Biochemist: How does a binder cover greasy helical patches that lie among polar side chains and beside arginine-bearing strands? That is the problem posed by this DUF458 domain-containing protein from the Parcubacteria group.

The target sequence is: MSNGVSSDKIFHSTTHGNLSLTEVISEIHRYTQHHKNSRYEISIGTDSQAYGKTHANFVTAIVVRRIGNGAIYFWTRRSQRFYNLQHRIQLETMLSITLAQECRSTIREKLGDEILWDGVIEIHLDIGGAGQTRDFLDVMTGMVRAYQMVPVIKPDSYGAFAVADKHT

The starting minibinder, of 74 residues, is: DIRERALEFFRSGSEDTEEGIRLLKEAKKEVADTDPELAEALEVILEQADEQESEIERKIYIRSAVGYLAILLQ

In silico complex, binder last:
């Protein structure tokens, strides 16, 4: 039983149509092979848009930047229930971390350990502005760090979030 | 006591999903009479734990929910 692969997720891109996660990882690998000496950063973020009082559409995006030279991105959608704004942000955080872990597991399984980029994945969170307590901020960023990822909050968190926001 | 156990679970990096679910259920029961709105929120959280599409999602969801429980309880 593979813990690192969800065969049910459908990813979208502007150039490749619908993809499985394995196909997304293959495209990312191909992107990094074209310029092997470049530096790449992987960012994952989730945004949501409520419909009604208790449901939201969540979009999670993977953005791979070639430093100084553009990016490629992929996104997936899921509808989920929530009960308030903090729970919605918790769900956004959970969905981003989950996808990042699935990426790590799929890369390790299909491409081996030597392909991993330094192990740094940024998780972009829509927090850090007005309206969040320090305790909530600490729990959300602490959770990202617990998975050996780097939390990015406002005002720096717009990269992956901007992509996710376009497709909610 | 439940809040302290939730913090310990979250900070220790526990992957014991049965304990995480137990903490959420105990919290729901404890607040049922005094904060029914919170009890209803905890019910939604518990139902969503069973609705996650993969074991990876379920583990991450439960751990984040327990961390959040500590905030909800003060």
């Amino acid at each position: 039983m593979s813990n690192g692969v969800s065969s049910d997720k459908i990813f979208h891109s502007t150039t490749h149509g619908n993809l499985s996660l394995t196909e997304v990882i293959s495209e990312i690998h191909r992107y990094t092979q074209h310029h092997k000496n470049s530096r790449y950063e992987i960012s994952i973020g989730t945004d949501s848009q409520a419909y009604g009082k208790t449901h939201a559409n969540f979009v999670t995006a993977i953005v791979v930047r070639r430093i100084g030279n553009g990016a490629i991105y992929f996104w997936t959608r899921r509808s989920q229930r929530f009960y308030n704004l903090q729970h919605r942000i918790q769900l956004e955080t959970m969905l981003s971390i989950t996808l990042a872990q699935e990426c790590r597991s799929t890369i390790r399984e299909k491409l081996g350990d030597e392909i991993l980029w330094d192990g740094v994945i940024e998780i972009h969170l829509d927090i850090g502005g007005a309206g969040q307590t320090r305790d909530f901020l600490d729990v959300m960023t602490g959770m990202v760090r617990a998975y050996q990822m780097v939390p990015v909050i406002k005002p720096d968190s717009y990269g992956a979030f901007a992509v996710a926001d376009k497709h909610t | 006591d439940i809040r302290e156990r939730a913090l310990e679970f979250f900070r220790s990096g526990s992957e014991d999903t049965e304990e995480g679910i137990r903490l959420l259920k105990e919290a729901k029961k404890e607040v049922a009479d005094t904060d029914p709105e919170l009890a209803e929120a905890l019910e939604v959280i518990l139902e969503q734990a069973d609705e996650q599409e993969s074991e990876i999602e379920r583990k991450i969801y439960i751990r984040s929910a327990v961390g959040y429980l500590a905030i909800l309880l003060q």

Structural biologist: Every structure and binding effect we discuss is a prediction, and none is a measurement. Each variant is compared with the baseline, the best design up to that point.

Biochemist: Can changing the binder's glutamate 55 to alanine be regarded as beneficial?

Structural biologist: Yes, it is predicted to help. On helix 4, the glutamate has no lasting partner, and alanine only grazes the target's Ser2, so the contacts don't explain the gain. This becomes the baseline.

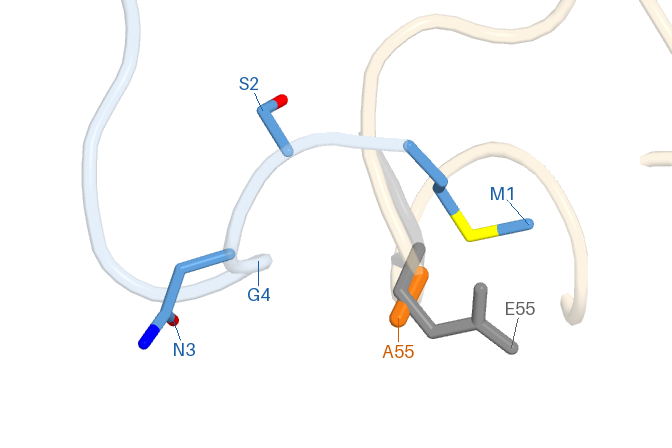
Glutamate 55 to alanine near target Ser2 and Asn3, with the old side chain gray, the new one orange and target residues blue. Throughout, dashed lines are the polar contacts of just the one model drawn; the text follows the consensus of the predictions, so the two can differ.

Biochemist: What consequence do tyrosine 61 to phenylalanine and alanine 65 to lysine have together?

Structural biologist: Predicted binding becomes much weaker, so the baseline stays. On helix 4, Tyr61 rests against the target's Leu91 and Met94, while Ala65 brushes its Gln90. The variant cannot be placed reliably on the target. Losing a hydroxyl or crowding in a charge could be responsible.

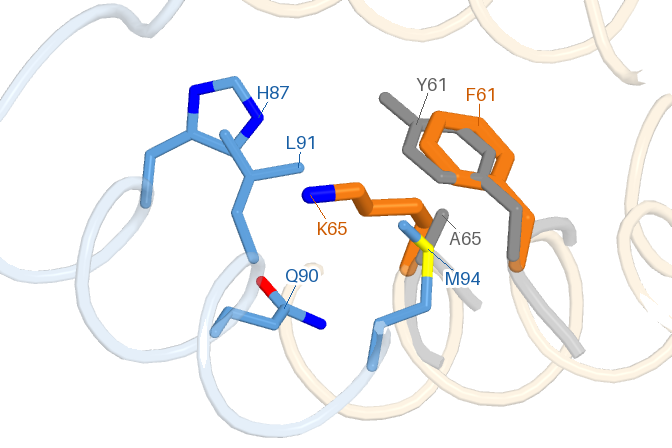
Tyrosine 61 to phenylalanine and alanine 65 to lysine, with target His87, Gln90, Leu91 and Met94.

Biochemist: What do you predict for serine 54 to alanine with glutamate 57 to arginine?

Structural biologist: Complex formation is predicted to be disfavoured, and neither is kept. Loop residue 54 loses a faint contact with target Ser2. On helix 4, Glu57 forms salt bridges with target Lys9 and Arg78; arginine pairs with target Glu102 instead, but sits near the positive Lys9. Charge reversal is the likelier cause, though it isn't tested alone.

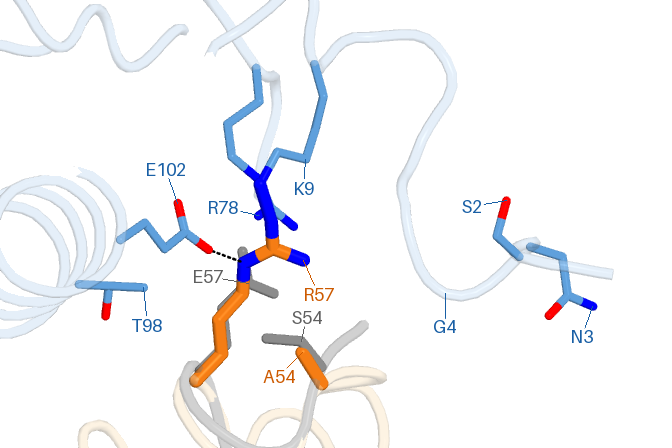
Serine 54 to alanine and glutamate 57 to arginine, with target Ser2, Lys9, Arg78 and Glu102.

Biochemist: Is isoleucine 71 to valine beneficial?

Structural biologist: No, it is predicted to be inconsequential, so isoleucine stays. The shorter helix 4 side chain still meets target Val139, and trades the target's Phe136 for Asp135. Binder Tyr68 also loses contact with target Gln90.

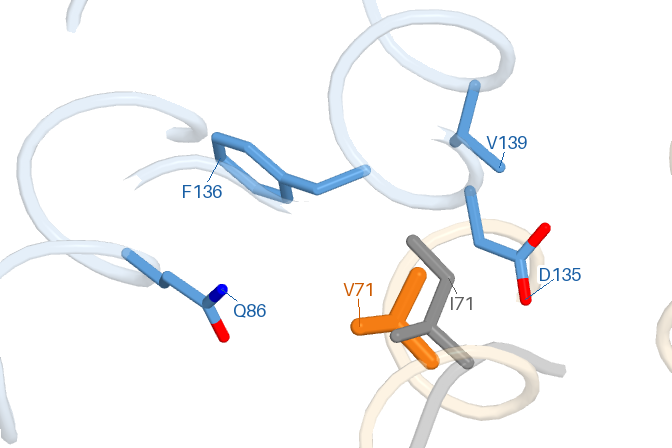
Isoleucine 71 to valine, with target Asp135, Phe136 and Val139.

Biochemist: What follows from phenylalanine 10 to glutamine plus isoleucine 45 to leucine?

Structural biologist: Modelled binding is essentially unchanged, and neither carries forward. On helix 1, Phe10 lies against target Val139 and Met143, whereas glutamine hydrogen-bonds to the Val139 backbone. On helix 3, residue 45 shifts from the target's Tyr83 to His87. Binder Arg63 gains a hydrogen bond to target Tyr147, so gains may offset losses.

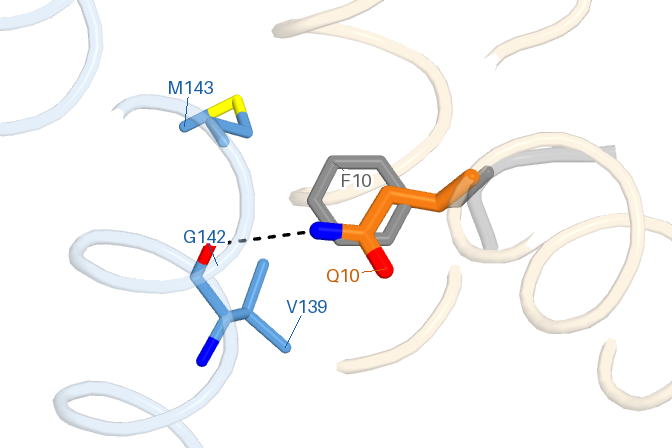
Phenylalanine 10 to glutamine, with target Val139, Gly142 and Met143.

Biochemist: What is the forecast for alanine 41 to methionine with glutamine 48 to isoleucine?

Structural biologist: Complex formation is predicted to be favoured, and both helix 3 mutations join the baseline. Methionine keeps alanine's contact with target Tyr83. Isoleucine gives up hydrogen bonds to the target's His87 and Arg81 backbone, and leans on Arg81 instead. Binder Glu37 and Glu40 now reach Tyr83, and binder Ile45 meets His87. Broader nonpolar contact may outweigh the lost bonds, but neither mutation can take sole credit.

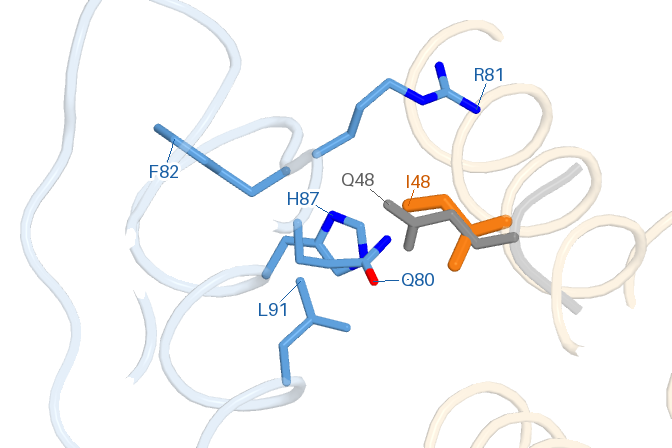
Glutamine 48 to isoleucine, with target Arg81, His87 and Leu91.

Biochemist: Does isoleucine 45 to asparagine help engage the target?

Structural biologist: No, it is predicted to be detrimental, and is dropped. Packing against target His87 gives way to a hydrogen bond with it, which probably fails to repay the cost of stripping water from an amide.

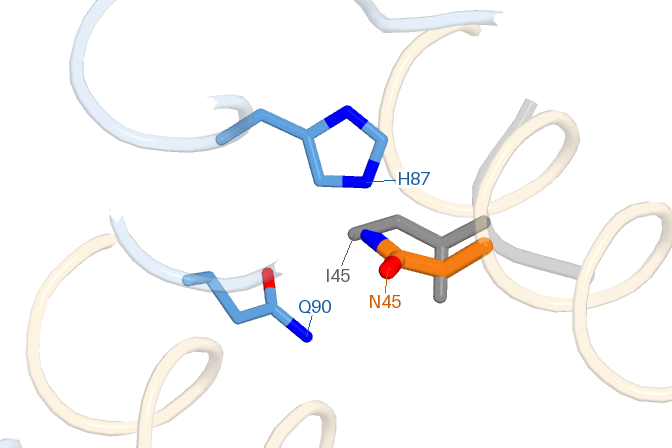
Isoleucine 45 to asparagine, with target His87 and Gln90.

Biochemist: How does glutamate 40 to aspartate affect binding?

Structural biologist: Computed binding is about the same, so glutamate remains. Either acid on helix 3 sits against target Tyr83, suggesting that the extra methylene matters little.

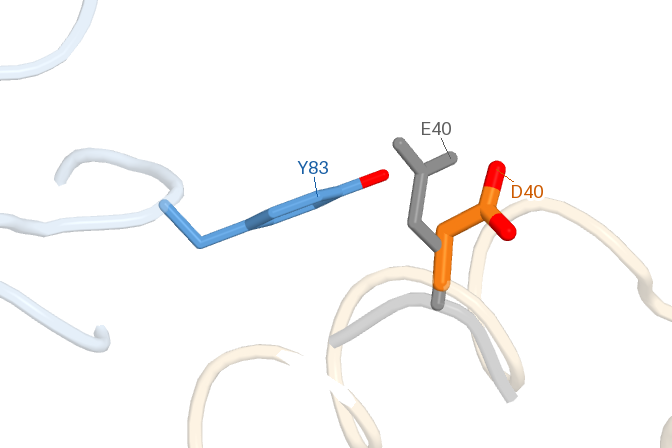
Glutamate 40 to aspartate, with target Tyr83.

Biochemist: What should we expect from glutamate 53 to threonine?

Structural biologist: It is predicted to leave complex formation unaffected, and the baseline holds. Neither loop residue has a persistent target partner here. Binder Gln52 loses its hydrogen bond to target Arg78, while binder Ile60 and Arg63 pick up contacts with target Gln101 and Tyr147, respectively.

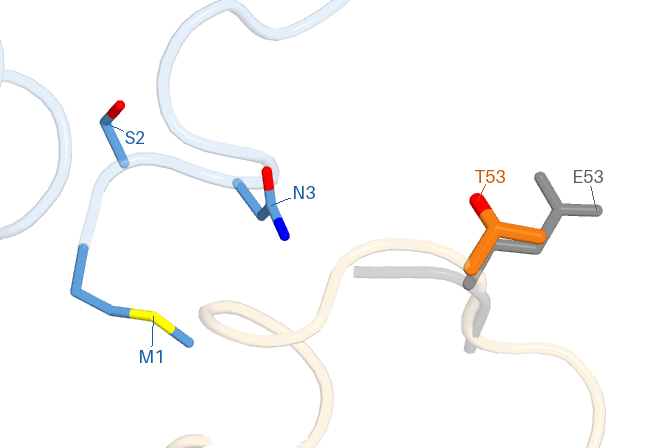
Glutamate 53 to threonine, with target Met1, Ser2 and Asn3.

Biochemist: Can methionine 41 to valine be counted as beneficial?

Structural biologist: No, the prediction is that it hurts, so methionine stays. Valine still touches target Tyr83, but the backbone hydrogen bond from binder Glu37 to that tyrosine disappears. A short, beta-branched residue may fill this space less well, and generally suits a helix less.

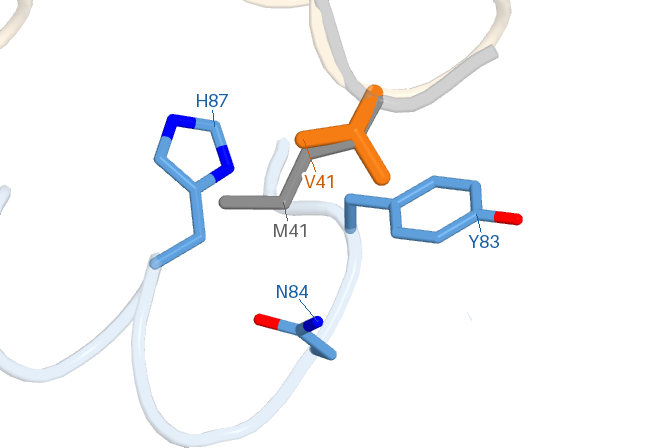
Methionine 41 to valine, with target Tyr83, Asn84 and His87.

Biochemist: What happens with isoleucine 48 to lysine and glutamate 51 to lysine?

Structural biologist: Expected binding becomes far weaker, and both are discarded. These helix 3 positions hold target Arg81 through packing and a salt bridge. Lys48 turns to target Gln80 and Leu91, while Lys51 finds no stable partner. Placing positive charges beside an arginine plausibly replaces attraction with repulsion.

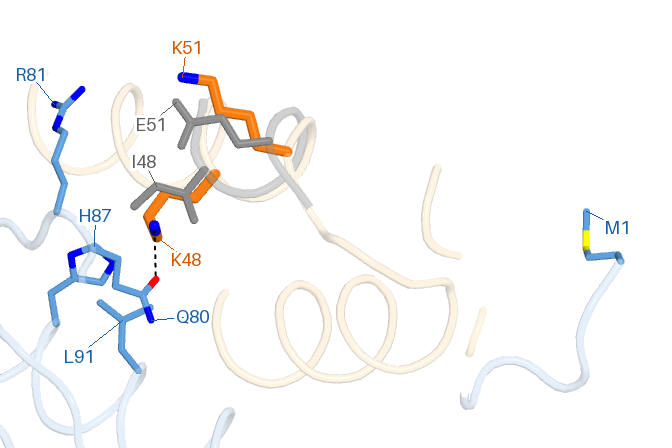
Isoleucine 48 to lysine and glutamate 51 to lysine, with target Gln80, Arg81 and Leu91.

Biochemist: What is your prediction for glutamate 53 to arginine?

Structural biologist: Complex formation is predicted to be unaffected, so it isn't adopted. Where glutamate is unengaged, arginine forms a salt bridge with target Asp8 but also approaches target Arg78. The attraction and repulsion may cancel.

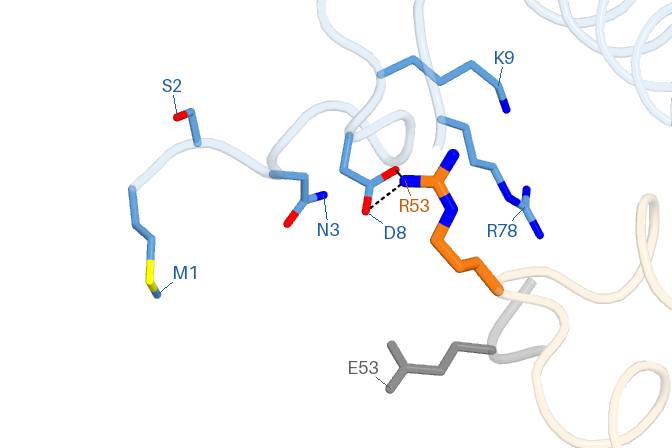
Glutamate 53 to arginine, with target Asp8 and Arg78.

Biochemist: Does tyrosine 68 to leucine benefit engagement?

Structural biologist: Yes, the predicted benefit is large, and this becomes the baseline. On helix 4, tyrosine hydrogen-bonds to target Gln86 and lies against it and Phe136. Leucine forgoes that bond and nestles against target Gln90 and Phe136. Binder Glu40 gains a hydrogen bond to target Tyr83, and binder Met41 and Glu57 reach target His87 and Met94, respectively. The smaller side chain may let both helices seat better.

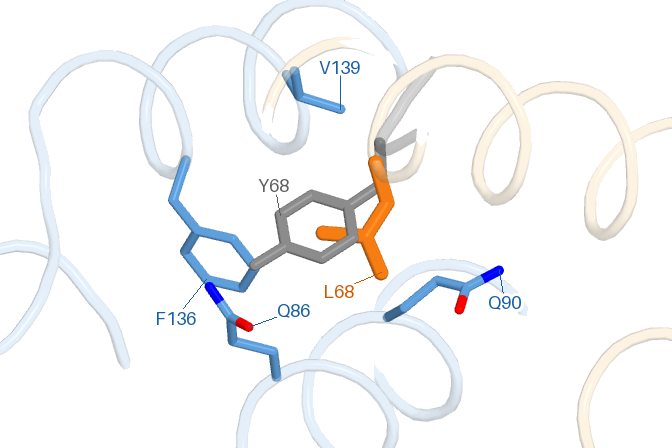
Tyrosine 68 to leucine, with target Gln86, Gln90 and Phe136.

Biochemist: What consequence does glutamate 37 to phenylalanine have?

Structural biologist: Essentially none for predicted binding, so glutamate is retained. This helix 3 position hydrogen-bonds to target Tyr83 through its backbone, which either residue supplies.

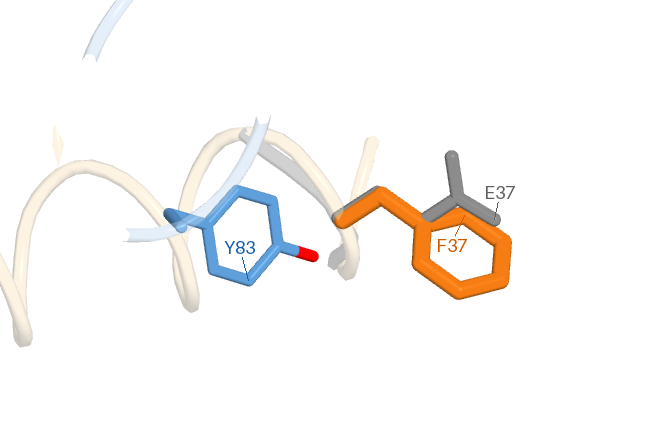
Glutamate 37 to phenylalanine, with target Tyr83.

Biochemist: What outcome do you expect for methionine 41 to leucine with isoleucine 71 to alanine?

Structural biologist: The pair is predicted to leave complex formation much as it is, and the baseline stands. Leucine keeps the target's Tyr83 and His87 but loses Asn84; alanine keeps its Asp135 but loses Phe136 and Val139. Binder Glu37's backbone bond disappears again, so that loss alone is unlikely to explain the result with valine 41.

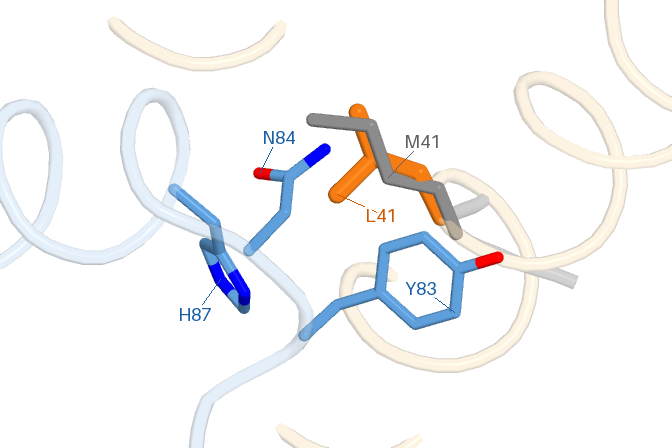
Methionine 41 to leucine, with target Tyr83, Asn84 and His87.

Biochemist: Which design comes out best overall?

Structural biologist: The one combining glutamate 55 to alanine, alanine 41 to methionine, glutamine 48 to isoleucine and tyrosine 68 to leucine. It is predicted to bind far better than the start, with a confidently modelled interface.

Its sequence is: DIRERALEFFRSGSEDTEEGIRLLKEAKKEVADTDPELAEMLEVILEIADEQESAIERKIYIRSAVGLLAILLQ

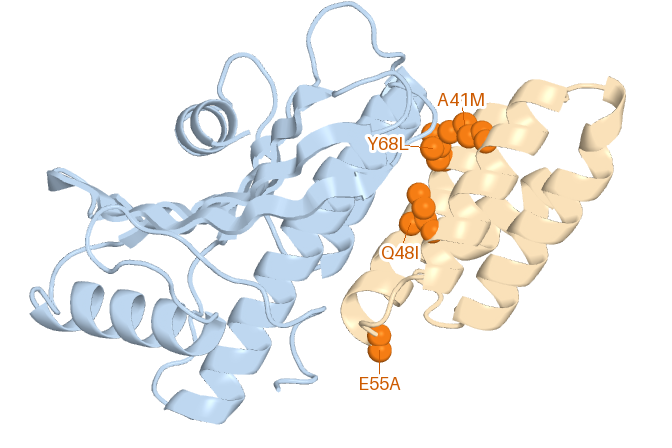
The final complex, with the target pale blue, the binder pale orange and side chains that differ from the start as orange spheres.

Biochemist: So what does this target want from a binder?

Structural biologist: The predictions favour nonpolar packing bordered by acids. On binder helix 4, Ile60 and Tyr61 cover the patch around target Met94, Ser64 hydrogen-bonds to target Gln90, and leucine suits position 68 much better than tyrosine. On helix 3, they favour methionine or perhaps leucine at 41 and nonpolar residues at 45 and 48, facing target Tyr83, His87 and Arg81. Binder Glu47 and Glu51 pair with target Arg81, and binder Glu57 with target Arg78.

Binder positions 37, 40, 53 and 71 appear tolerant. The predictions argue against valine at 41 and asparagine at 45 and, from paired mutations only, against positive charges at 48, 51 and 57, or phenylalanine at 61 combined with lysine at 65.